The target is deoxyuridine 5'-triphosphate nucleotidohydrolase.

Target sequence: MQALMHMMNSGKSCSVLKFTRSSRDAYVPTKGSDQAAGFDLKSIEEVLVPARSKALINTGIKIELPFGCYGRIAARSGLALHHSIDIGAGVIDPDYRGIVQVLLFNHSDKVFRVRKGDRIAQLICEKIYLPELEEVSELQYSQRGENGFGSTGTN

Starting binder sequence: QDDRIKFYDEVLELLIEILEEKKAKDGSSKFFDDDSGNSYIKVVDPDGKVYKLTKDDIEEIIELLQ

Computed backbone of the complex, before any changes:
């Protein structure tokens, strides 16, 4: 009880994303603005990514996520729009301490060059619940029921 | 076959550009700043195979095409 309340009371102090660089060549994550959703992740390496294929890009960064968060590696809108770059997977569990790598899909018909220091993705710290899993024989009623994919609203 | 030829042609053009980029800059890029170690370009082919090309590898490839 006391430890839980202390953790909840210190929630503001847990809003820090800690990081280390695996070498001095790694780049510090940056925000484009104070209100940016994520930190720009930068490549430690030069990579040529084939057309219509993928590559794993090393950032040279290790992180410690704030308590109660997981990490989501998300696409940068400019790369997606102008270069057809997409991000695969992208879930970083709270206890992961390995090097952050970005799975980069190139949906274009041209080889894509990643330069050292290029901002290839963003890291968003997202709050999550980690509930216990319970199997039940039936679920409670809801208005949506088995309806999904916009069936209760517009297309 | 044609996709592989296109890939190799595009990679060759990029390797030439990268080497020229290095020659033109006063060393502001750190691409080849560690000649004793693992300074390389990572090239992934359409099958997902990874090649690590050093400056010397790139120069040899370009020289063979002259």

Every structure here is predicted, and each verdict on binding is computed from those models rather than measured.

Q: What happens with tyrosine in place of Phe7 and threonine in place of Ile18, both in the binder's first helix?

A: The mutant ranks far worse than the starting design and cannot be placed reliably on the target. Phe7 had rested against the target's Pro50 and Val111, and Ile18 against its Arg113. Each substitution brings a hydroxyl to a hydrophobic contact, so either could be responsible.

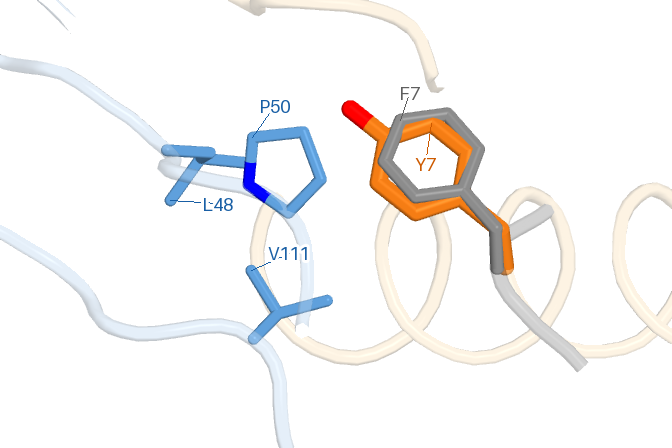
Tyrosine in place of Phe7 near the target's Leu48, Pro50 and Val111, with the old side chain gray, the new one orange and target residues blue. Dashes in these pictures mark polar contacts in a single prediction; a bond that most other predictions lack is treated as absent in the text.

Q: How does isoleucine in place of Pro46, in a binder loop, fare?

A: Predicted binding is reduced. Proline only grazes the target's Pro50 and Ser53, and isoleucine grazes Pro50 alone. The binder's Asp35 also comes near the target's like-charged Asp25. That repulsion may contribute, as may the loss of proline's rigidity.

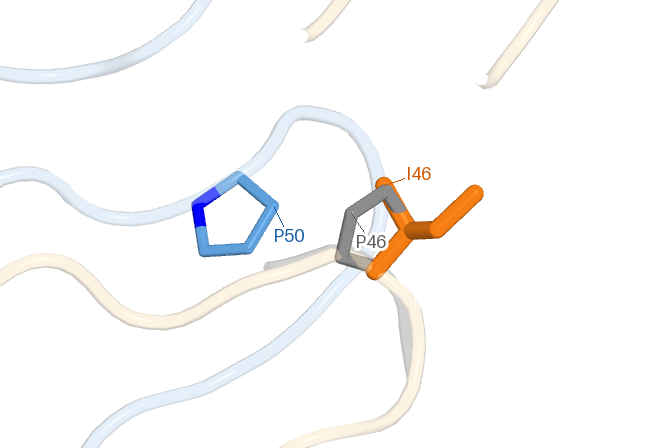
Isoleucine in place of Pro46, beside the target's Pro50.

Q: What about glutamine in place of the binder's Ile18?

A: This substitution is predicted to destabilize the complex severely, and no dependable binding mode emerges. Arginine has a hydrocarbon stem beneath its charged tip, and isoleucine probably suits that part of the target's Arg113 better than a polar amide does.

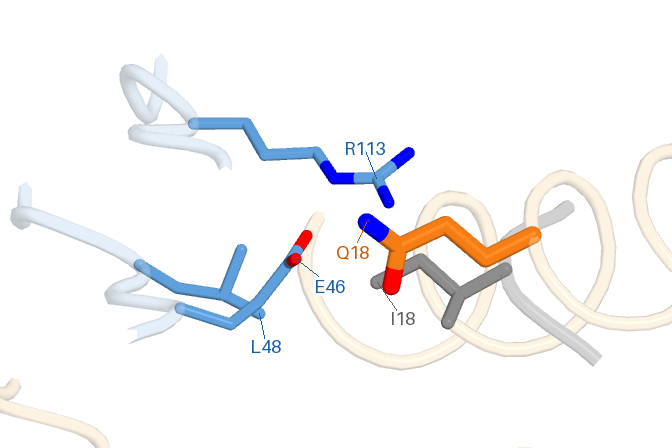
Glutamine in place of Ile18, laid onto the earlier pose near the target's Glu46, Leu48 and Arg113.

Q: Suppose the binder has tyrosine in place of Glu21 in the first helix and isoleucine in place of Lys42 in the first strand?

A: It ranks worse. Glu21 had formed salt bridges with the target's Arg113 and Arg115, whereas tyrosine finds no lasting partner. Ile42 keeps the packing and the backbone pairing with the target's Glu46 and Leu48, but loses lysine's salt bridge to Glu45 and hydrogen bond to the Leu56 backbone. The binder's Tyr40 gains a hydrogen bond to Glu45, apparently too little to offset the lost charge pairs.

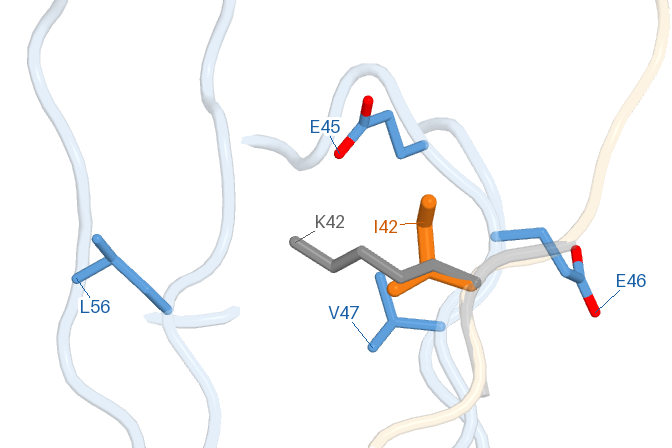
Isoleucine in place of Lys42, with the target's Glu45, Glu46, Val47 and Leu56.

Q: What follows from valine in place of Phe31 and leucine in place of Pro46, both in binder loops?

A: Predicted binding is sharply reduced, with the binder's position uncertain. Phe31 had lain against the target's Glu46, while Pro46 made only glancing contact. These modest contacts do not explain so large a fall.

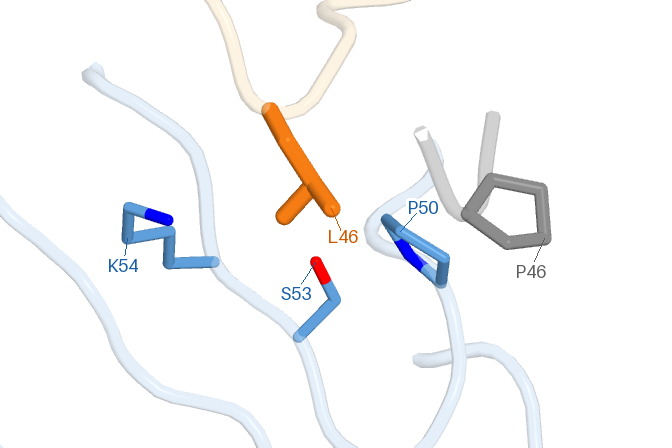
Leucine in place of Pro46, laid onto the earlier pose near the target's Pro50, Ser53 and Lys54.

Q: How does the binder respond to glutamate in place of Leu14 in the first helix and alanine in place of Val44 in the first strand?

A: The mutant ranks far worse and has no trustworthy pose. Leu14 had covered the target's Leu48 and Val111, an oily surface poorly suited to a charge. Val44 had paired with the target's Leu48 backbone and touched Pro50 and Ala55, which alanine would fill less well. Either substitution could do the damage.

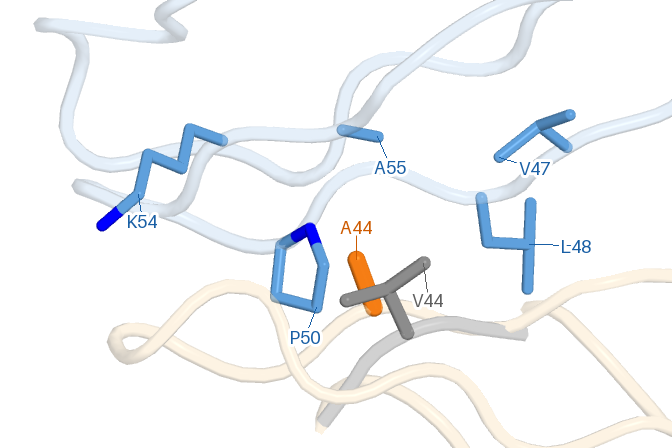
Alanine in place of Val44, near the target's Leu48, Pro50 and Ala55.

Q: And methionine in place of the binder's Phe7, with glutamate in place of its Lys42?

A: The pair is predicted to destabilize the complex greatly, leaving the docking unresolved. Methionine removes the flat ring from the target's Pro50 and Val111, and glutamate would face the target's Glu45 with a like charge. Both are plausible causes. The starting design is still the running best.

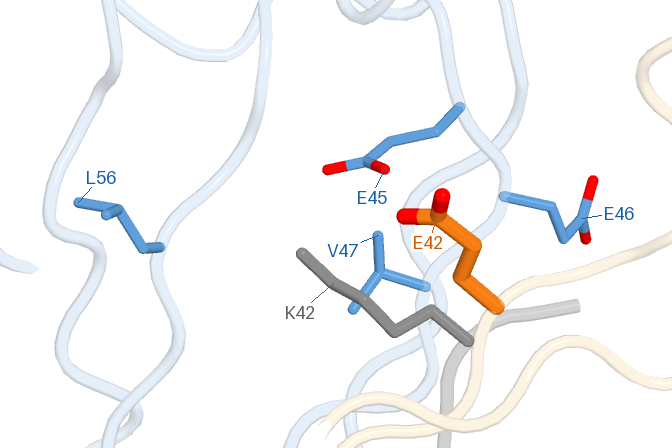
Glutamate in place of Lys42, laid onto the earlier pose near the target's Glu45, Glu46, Val47 and Leu56.

Q: What comes of glutamine in place of Glu10 in the binder's first helix and leucine in place of Ile41 in its first strand?

A: Predicted binding is improved, and this becomes the running best. Gln10 keeps glutamate's contacts with the target's Val111 and adds a hydrogen bond to the Asp109 backbone, which the binder's Lys6 releases. An amide can donate hydrogen bonds, as a charged carboxylate cannot. Leu41 reaches the target's Val47 as well as Glu46 and Leu48, the binder's Val11 settles against Leu48, and its Asp33 no longer crowds the target's Asp25. The credit cannot be divided between the substitutions.

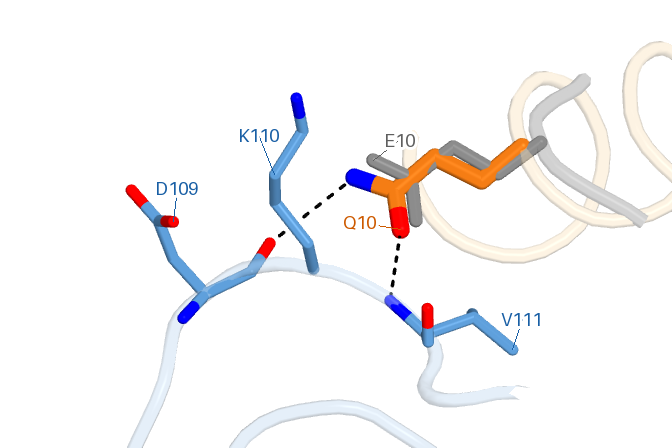
Glutamine in place of Glu10, with the target's Asp109, Lys110 and Val111.

Q: What if the binder then takes aspartate in place of Gln10 and aspartate in place of Lys30, a loop residue?

A: This ranks far worse than the running best. The shorter Asp10 loses the hydrogen bonds to the target's Asp109 and Val111 backbone and hardly reaches Val111. Neither residue at binder position 30 holds a stable contact here, so position 10 is the likelier cause, though it is not isolated.

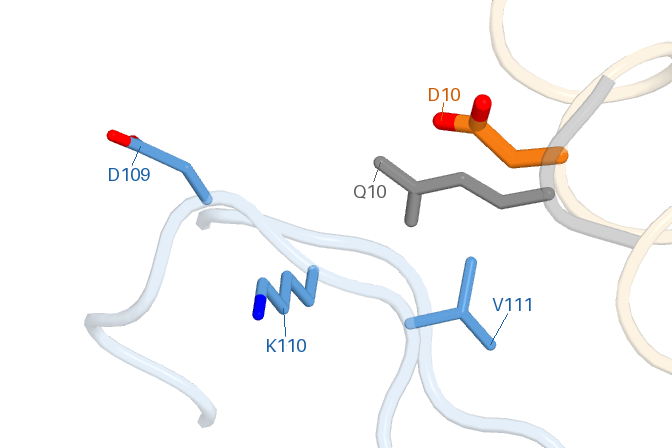
Aspartate in place of Gln10, with the target's Asp109, Lys110 and Val111.

Q: What is the effect of valine in place of the binder's Leu14?

A: It is predicted to destabilize the complex. Valine still meets the target's Leu48 but exchanges Val111 for Arg113. Being hydrophobic seems insufficient here, since leucine's extra length probably lets it span Leu48 and Val111.

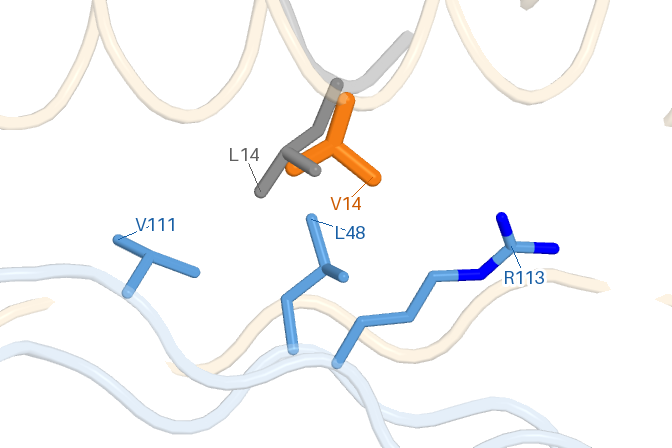
Valine in place of Leu14, with the target's Leu48, Val111 and Arg113.

Q: How about threonine in place of Phe31 and glutamate in place of Gly37, in the same binder loop?

A: The mutant ranks better and takes over as the running best. Thr31 gives up phenylalanine's contact with the target's Glu46, and Glu37 just brushes the target's Asp25, where glycine had no regular partner. The contacts do not account for the gain, though a shift in loop shape might.

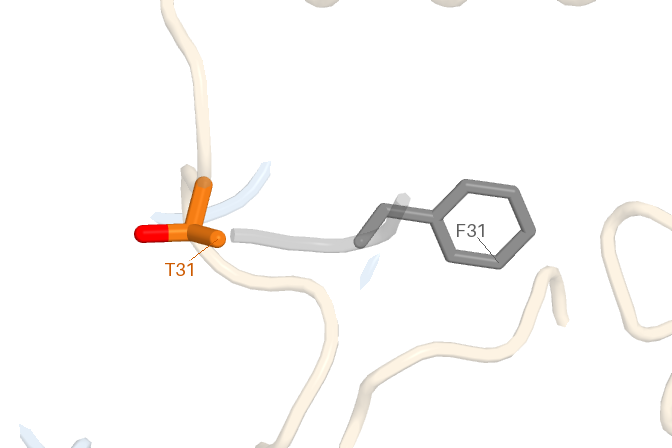
Threonine in place of Phe31, with the old binder laid onto the new pose and no target residue close enough to draw.

Q: What does tyrosine in place of Asn38 do in that loop?

A: It is predicted to stabilize the complex and is carried forward. Asparagine's hydrogen bond to the target's Asp25 goes, but the ring lies against both Asp25 and Ile44, and the backbone bond to Lys116 remains. The binder's Lys30 now also bonds to Lys116 through its backbone, and Thr31 touches and hydrogen-bonds to the target's Glu46. The broad ring may help seat the whole loop.

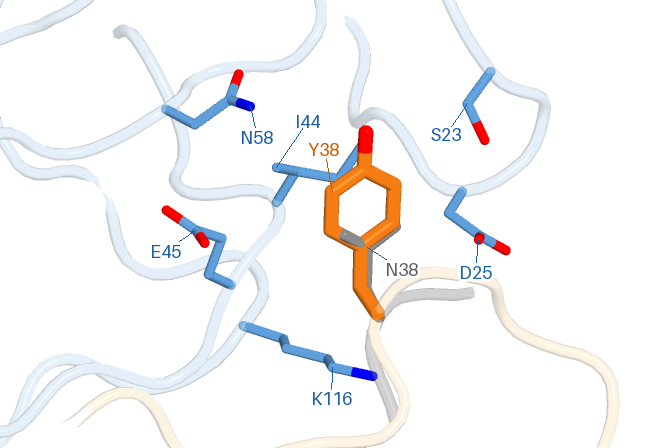
Tyrosine in place of Asn38, with the target's Asp25, Ile44 and Lys116.

Q: Next, what of glycine in place of Lys25 and asparagine in place of Ser39, both binder loop residues?

A: Predicted binding is essentially unchanged, so the running best stands. Binder position 25 has no persistent contact before or after, and position 39 only skims the target's Lys116 either way. Neither side chain appears to contribute much.

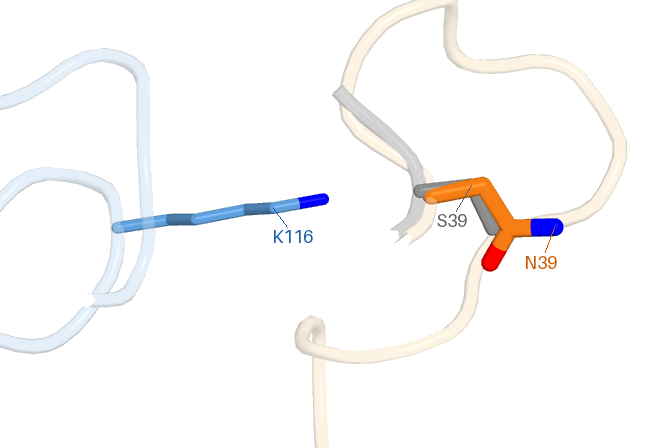
Asparagine in place of Ser39, beside the target's Lys116.

Q: Where does isoleucine in place of the binder's Thr31 lead?

A: The mutant ranks about the same, and threonine stays. Isoleucine still touches the target's Glu46 but cannot hydrogen-bond to it, while its backbone gains a bond to Lys116. Threonine's hydroxyl therefore looks dispensable.

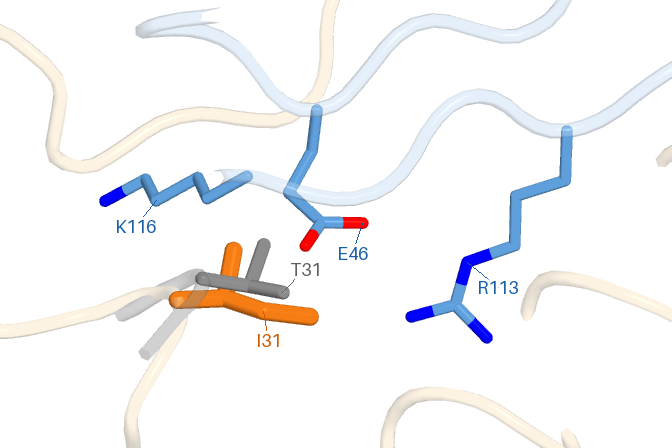
Isoleucine in place of Thr31, with the target's Glu46, Arg113 and Lys116.

Q: What happens with lysine in place of the binder's Phe7?

A: Predicted binding is greatly reduced. Lysine fails to take up the ring's contacts with the target's Pro50 and Val111. The binder also loses the hydrogen bond from Gln10 to Asp109, the packing of Val11 on Leu48, and the backbone pairing of Val44 with Leu48. Phe7 thus seems to anchor its surroundings, consistent with the poor showing of the tyrosine and methionine mutants.

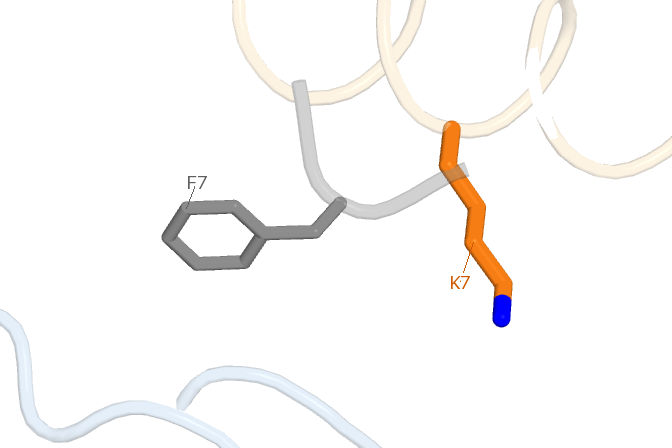
Lysine in place of Phe7, with the old binder laid onto the new pose and no target residue close enough to draw.

Q: How does the binder fare with proline in place of Ile18 and proline in place of Glu37?

A: It ranks far worse. Pro18 loses contact with the target's Arg113, and the binder's Glu21 loses its salt bridges to Arg113 and Arg115, perhaps because proline distorts the helix. Pro37, which has no backbone NH, loses the hydrogen bond that Glu37 makes to the target's Asp25 in the running best. Either could contribute.

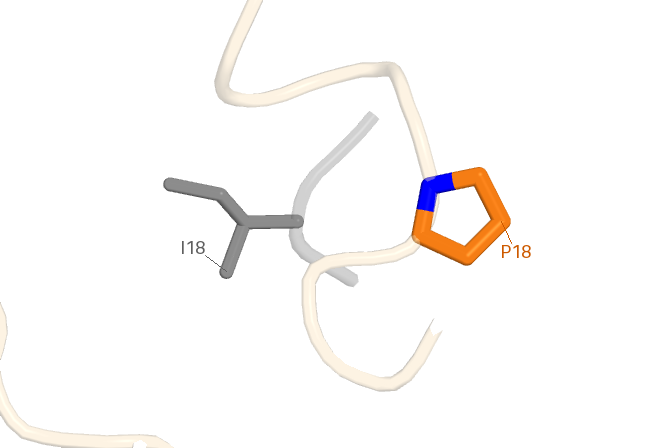
Proline in place of Ile18, with the old binder laid onto the new pose and no target residue close enough to draw.

The best design overall carries Gln10, Thr31, Glu37, Tyr38 and Leu41. It ranks far better than the start, and its interface is predicted with confidence.

Final binder sequence: QDDRIKFYDQVLELLIEILEEKKAKDGSSKTFDDDSEYSYLKVVDPDGKVYKLTKDDIEEIIELLQ

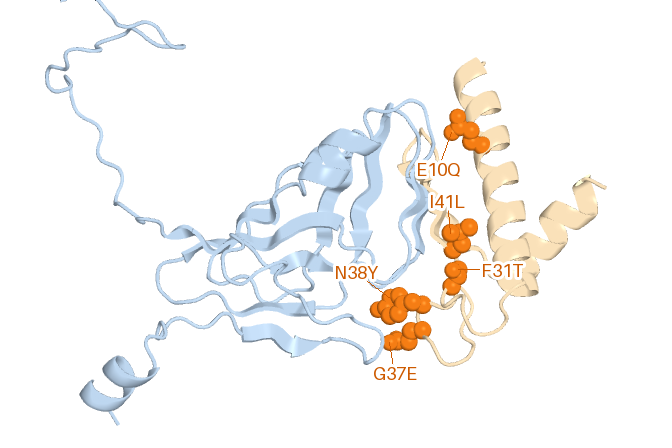
The final complex, with the target pale blue, the binder pale orange and the side chains that differ from the start shown as orange spheres.

For this target, the predictions favor hydrophobic cover over its Leu48, Pro50 and Val111, supplied by the binder's Phe7, Val11 and Leu14, with Ile18 against Arg113. They also favor a binder strand, from Leu41 to Val44, that packs around Leu48 and pairs with the target's backbone there and at Glu46.

Around that core, the preferred models have glutamine at binder position 10 to reach the target's backbone, glutamate at 21 facing Arg113 and Arg115, and lysine at 42 facing Glu45, although these were tested only in paired substitutions. An aromatic ring at binder position 38 suits the target's Asp25 and Ile44, while positions 25, 31 and 39 tolerate some variation. The predictions argue against polar or charged side chains at the hydrophobic anchors, shorter ones at 10 and 14, proline within the helix, and replacing the binder's Pro46.